Researcher: The target is a T9SS type A sorting domain-containing protein from Ignavibacteria bacterium.

Target sequence: MSVDEHSIAASPLPTLRLLPNPATGSVRVETGGAEIATVNVVDILGKVLDVPRSGATLDTSMLPAGMYVVMARVNNAVMSAMLMICNP

Starting binder: NPFSEAEIAAVLMIYFERLESYKKQYRELARKGNKVDELGLAAMDVEYKLFELAKEKGLSDEETIEIYRELRKAKTPEELYAIIEKYKNQ

Modeller: Every structure and outcome here is predicted by computation rather than measured.

Researcher: The first trial puts E7->D + N34->V + A43->V into the binder. What happens?

Modeller: The modelled interface deteriorates, so the starting design remains the incumbent. The shorter D7 loses the salt bridge from helix 1 to target R73, and V43 in helix 2 loses contact with target L45. Loop residue 34 trades target A65 for M1. The pose also shifts, making blame hard to assign.

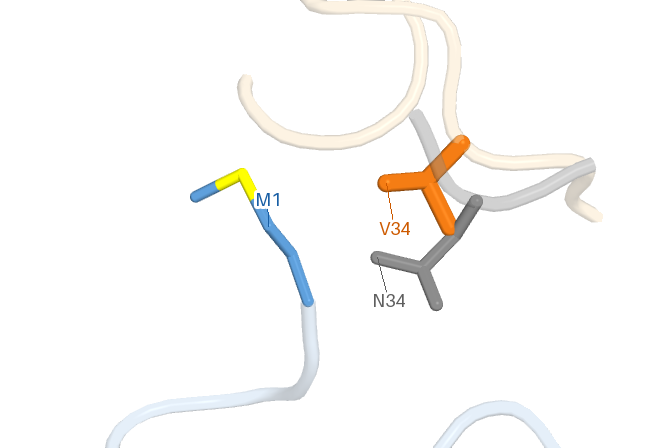
N34->V near target M1, with the old binder overlaid on the new pose, the old side chain gray, the new one orange and the target blue. Only one of the repeated predictions is pictured each time, with dashes for its possible hydrogen bonds; some don't hold up in repeat predictions, and the text doesn't count them.

Researcher: What about E7->I + L12->F, both in helix 1?

Modeller: The pair is predicted to be very damaging, and the binder cannot be placed reliably. Isoleucine cannot form a salt bridge with target R73, and phenylalanine may be too bulky where L12 meets target V42 and V69.

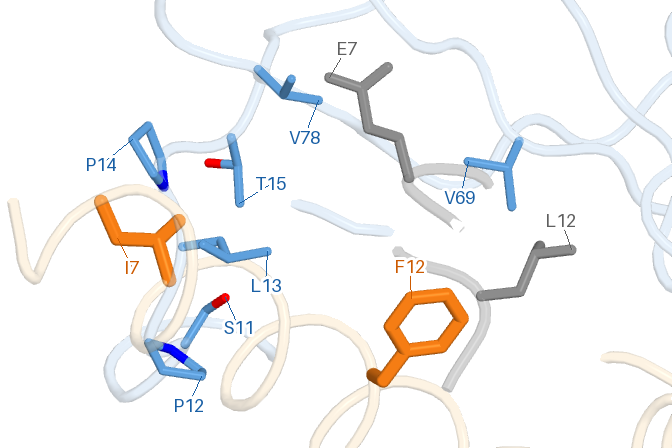
L12->F + E7->I overlaid on the earlier pose, with target residues including L13, V69 and V78.

Researcher: And E47->L alone, in helix 2?

Modeller: The modelled interface improves, and this becomes the incumbent. E47 only grazes target I44 and L45, whereas leucine rests against I44. A nonpolar side chain probably suits this hydrophobic loop better than a carboxylate, which is costly to strip of water.

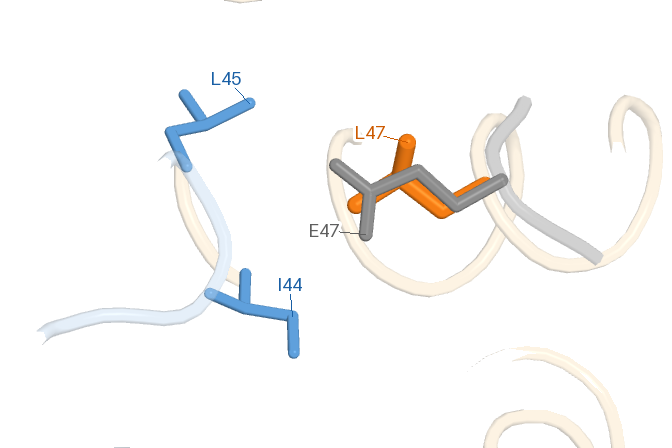
E47->L beside target I44 and L45.

Researcher: How does Y15->L + Y22->R fare in helix 1?

Modeller: The modelled interface deteriorates sharply. Binder Y15 lies across target strand residues V69, S80, A81 and M82, hydrogen bonding to S80 and A81. Leucine retains only V69 and M82. Binder R22 still meets target M67 and M82, as tyrosine does, so position 15 is the likelier cause.

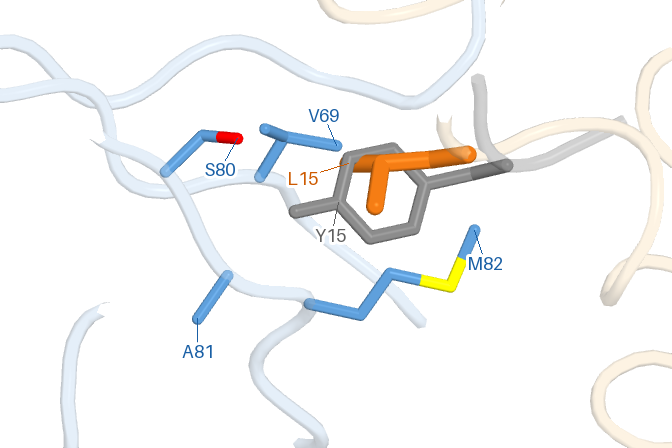
Y15->L with target V69, S80, A81 and M82.

Researcher: What comes of N1->Q + Y15->N + E20->L?

Modeller: That combination is predicted to be highly damaging. Binder N15 hydrogen bonds to target S80 but lacks the ring's broad packing, which suggests that a polar group alone is insufficient. Binder Q1 only brushes target T38, and position 20 has no stable contact before or after.

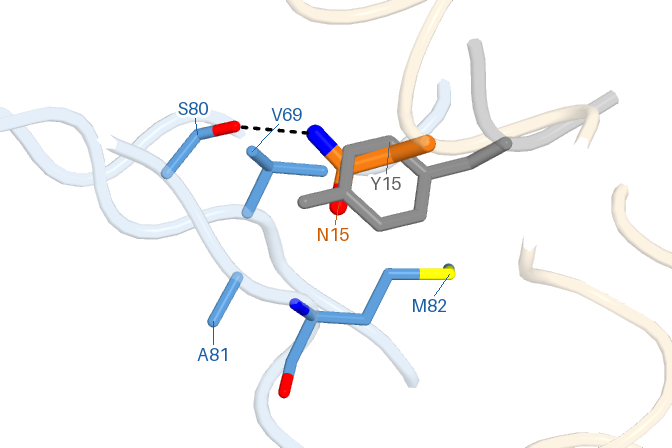
Y15->N with target V69, S80, A81 and M82.

Researcher: In helix 2, what does A43->K + L47->M do?

Modeller: It is predicted to be damaging. Binder K43 keeps target L45 and adds a salt bridge to D43, while binder M47 still meets target I44. Those contacts do not explain the decline, though elsewhere binder Y68 and N34 lose hydrogen bonds to the target backbone.

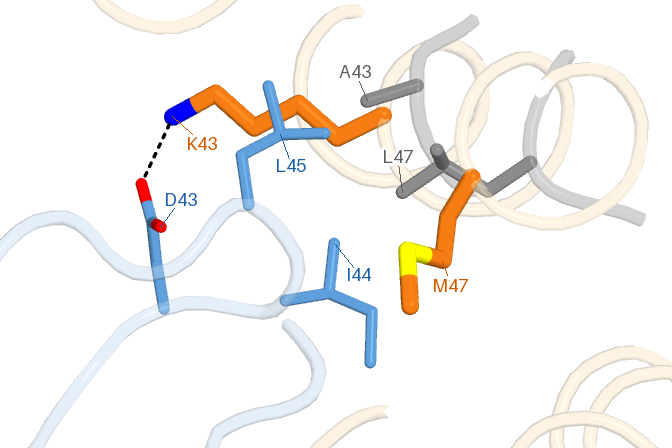
A43->K + L47->M beside target D43, I44 and L45.

Researcher: Take E7->M + Y22->N + N34->S.

Modeller: The modelled interface deteriorates greatly. Methionine forfeits the salt bridge to target R73, the smaller N22 keeps target M82 but loses M67, and serine drops the hydrogen bond to the backbone of target N87. Any of these losses could contribute.

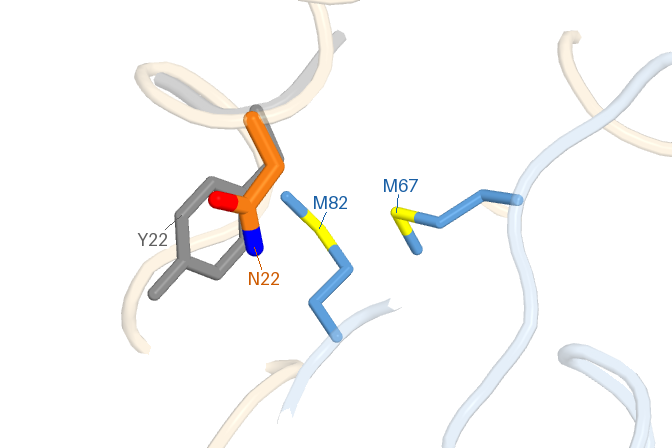
Y22->N near target M67 and M82, with the old binder overlaid on the new pose.

Researcher: What about Y15->L by itself?

Modeller: Alone, it is predicted to be very damaging. Leucine again touches target V69 and M82 but gives up the packing and hydrogen bonds at S80 and A81. This trial isolates position 15 and suggests that hydrophobicity alone cannot replace tyrosine's reach and hydroxyl.

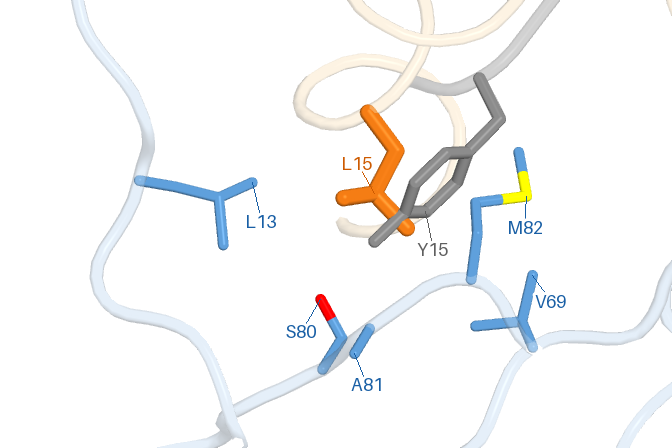
Y15->L among target L13, V69, S80, A81 and M82.

Researcher: And N1->Q + Y15->N + N34->A?

Modeller: There is a large deterioration in the modelled interface. Binder N15 bonds to target S80 and touches M82, yet misses V69 and A81. Binder A34 loses the bond to the backbone of target N87, and binder Q1 merely skims the target. Asparagine seems too small to stand in for tyrosine, although it is not tested alone.

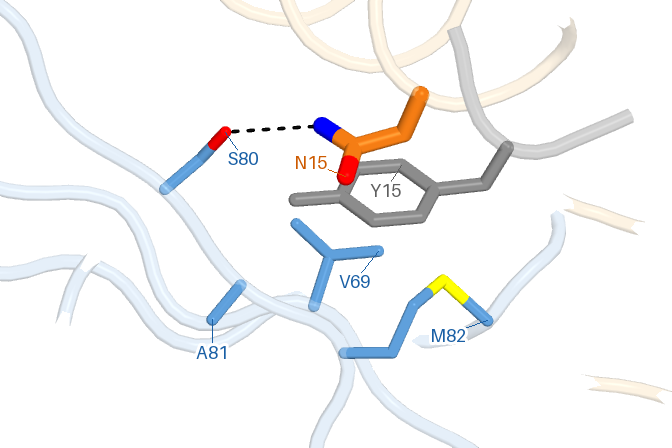
Y15->N shown with target V69, S80, A81 and M82.

Researcher: What follows from F3->H + L29->N + R72->D?

Modeller: The set is predicted to be severely damaging, with no dependable binding arrangement. In the incumbent, loop residue F3 covers target N40, M71, A72, R73 and V78. Binder L29 meets target M84 and C86, and binder R72 bonds to the backbone of target L45 and G46. Making hydrophobic contacts polar while reversing a charge could disturb all these sites.

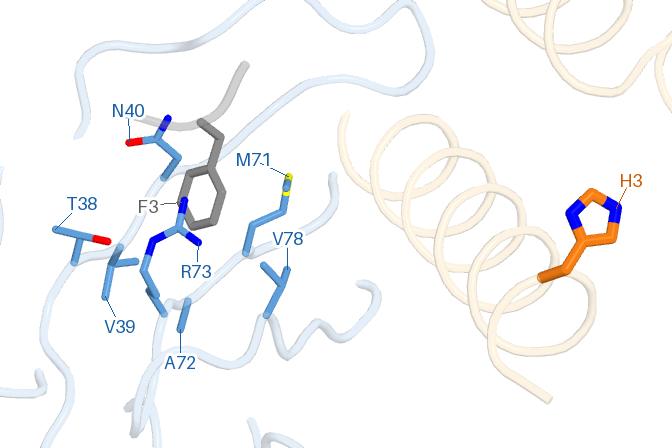
F3->H overlaid on the earlier pose, with target residues including N40, M71, R73 and V78.

Researcher: How about V11->I + L19->R + L29->A, along helix 1?

Modeller: Together they are predicted to be advantageous, and they join L47 in the incumbent. The larger I11 keeps target M71 and reaches target L13, which binder I14 now touches too. Binder R19 lets go of target I44, and binder A29 only brushes target M84 and C86. The added packing may outweigh those losses, but no substitution can be credited separately.

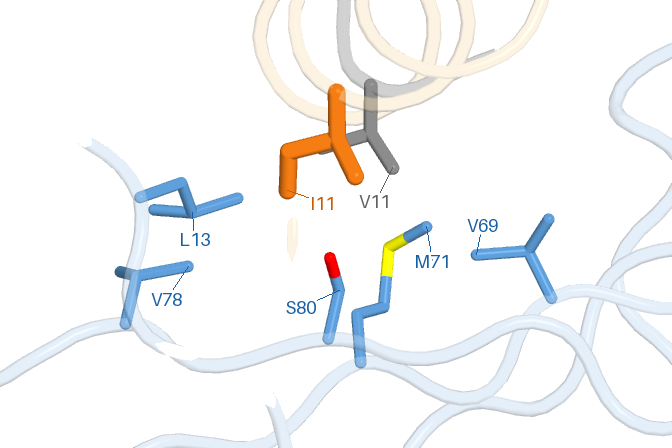
V11->I with target L13, V69, M71, V78 and S80.

Researcher: What does N34->A + G40->I do to that design?

Modeller: The modelled interface deteriorates markedly. Position 34 makes only marginal contact either way. In helix 2, I40 gains packing against target I44 and M67, but neighbouring binder D37 and L41 lose their contacts with target M67. The extra bulk may push those neighbours away.

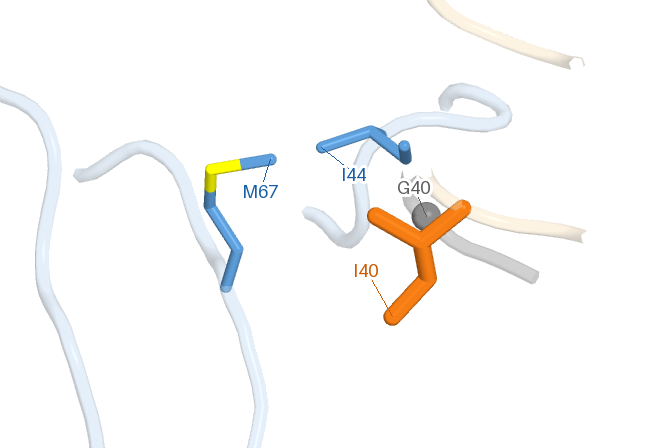
G40->I beside target I44 and M67.

Researcher: And Y15->L + A43->E?

Modeller: This pair is predicted to be highly damaging and leaves the binder's placement uncertain. Leucine at 15 has already proved costly alone in the predictions. Glutamate may add to that by putting charge where binder A43 meets the nonpolar target I44 and L45.

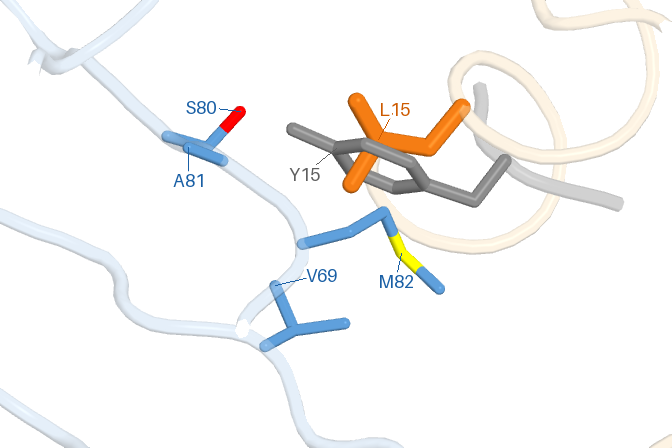
Y15->L alongside target V69, S80, A81 and M82.

Researcher: What about R72->E alone, in helix 3?

Modeller: The modelled interface deteriorates. Arginine leans on target L45, while glutamate makes no lasting contact, and binder A43 also loses target I44 and L45. No salt bridge is involved, so arginine's length may matter as well as its charge.

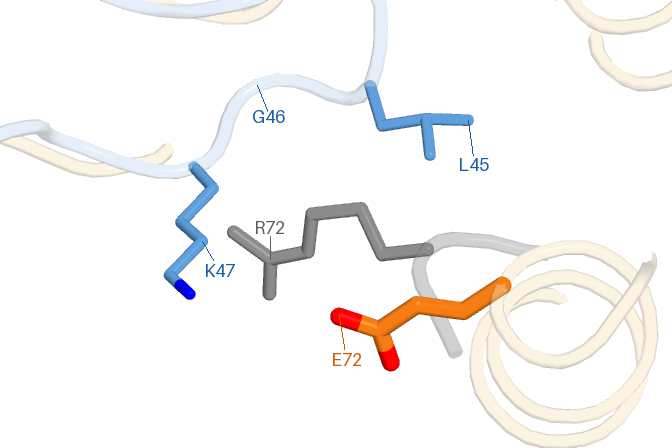
R72->E near target L45, G46 and K47.

Researcher: How do the loop substitutions N1->S + N34->K fare?

Modeller: The modelled interface improves, and both enter the incumbent. The backbone of binder residue 1 keeps its hydrogen bond to target R73 and adds another to T38. Binder K34 settles against target P88, which asparagine only grazes. Binder I14 also gains target P12, and binder R18 bonds to the backbone of target A10. Either substitution, or both, could be responsible.

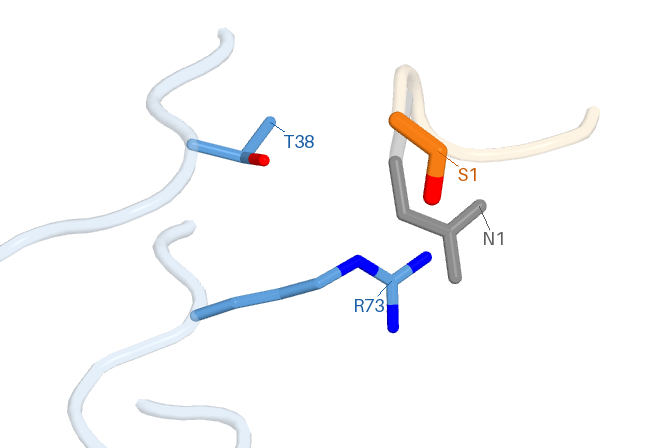
N1->S with target T38 and R73.

Researcher: What happens with E7->K + A43->L?

Modeller: They are predicted to be very damaging, and no trustworthy pose emerges. Lysine replaces the salt bridge to target R73 with likely repulsion, and leucine may crowd target I44 and L45 where alanine fits. The incumbent stands.

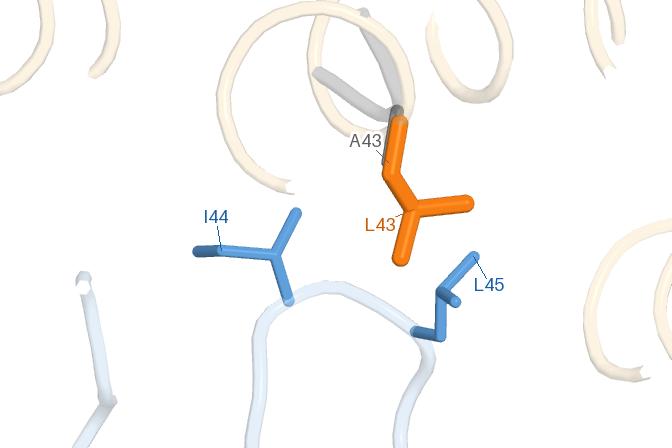
A43->L overlaid on the earlier pose, beside target I44 and L45.

Researcher: Which design is best overall?

Modeller: The one carrying N1->S + V11->I + L19->R + L29->A + N34->K + E47->L. Its modelled interface improves greatly on the start and is predicted with confidence.

Final binder: SPFSEAEIAAILMIYFERRESYKKQYREAARKGKKVDELGLAAMDVLYKLFELAKEKGLSDEETIEIYRELRKAKTPEELYAIIEKYKNQ

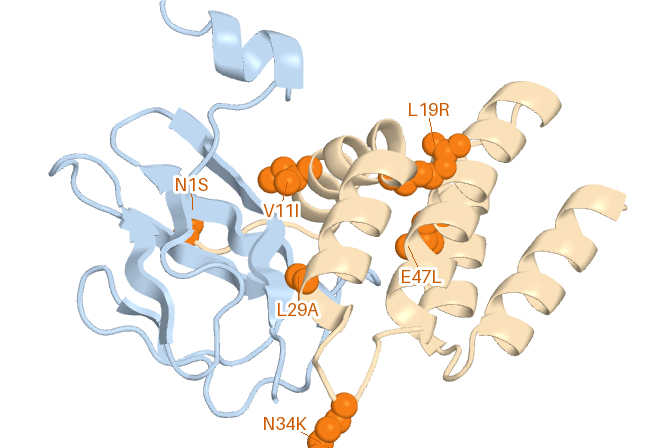
The whole final complex, with the target pale blue, the binder pale orange and side chains that differ from the start as orange spheres.

Researcher: What does this target want from a binder?

Modeller: The predictions favor broad nonpolar coverage with well-placed polar contacts. Against the target's strands, the clearest preference is tyrosine at binder position 15, which combines packing on target V69 and M82 with hydrogen bonds to S80 and A81. The best design also covers target M71 with hydrophobic F3, I8 and I11, pairs acidic E7 with target R73, and lays aromatic Y22 and Y26 over target M82, M67 and M84.

At the target's I44 and L45 loop, the predictions favor leucine over glutamate at binder position 47, and arginine over glutamate at 72. Small residues at binder positions 40 and 43, along with S1 and K34 at the edges, also look preferable, though that evidence comes only from combined substitutions.

They argue against replacing binder Y15 with leucine or asparagine and against placing acids beside that hydrophobic loop. More tentatively, they disfavor removing the acid at 7, making position 3 polar, or adding bulk at 12, 40 or 43.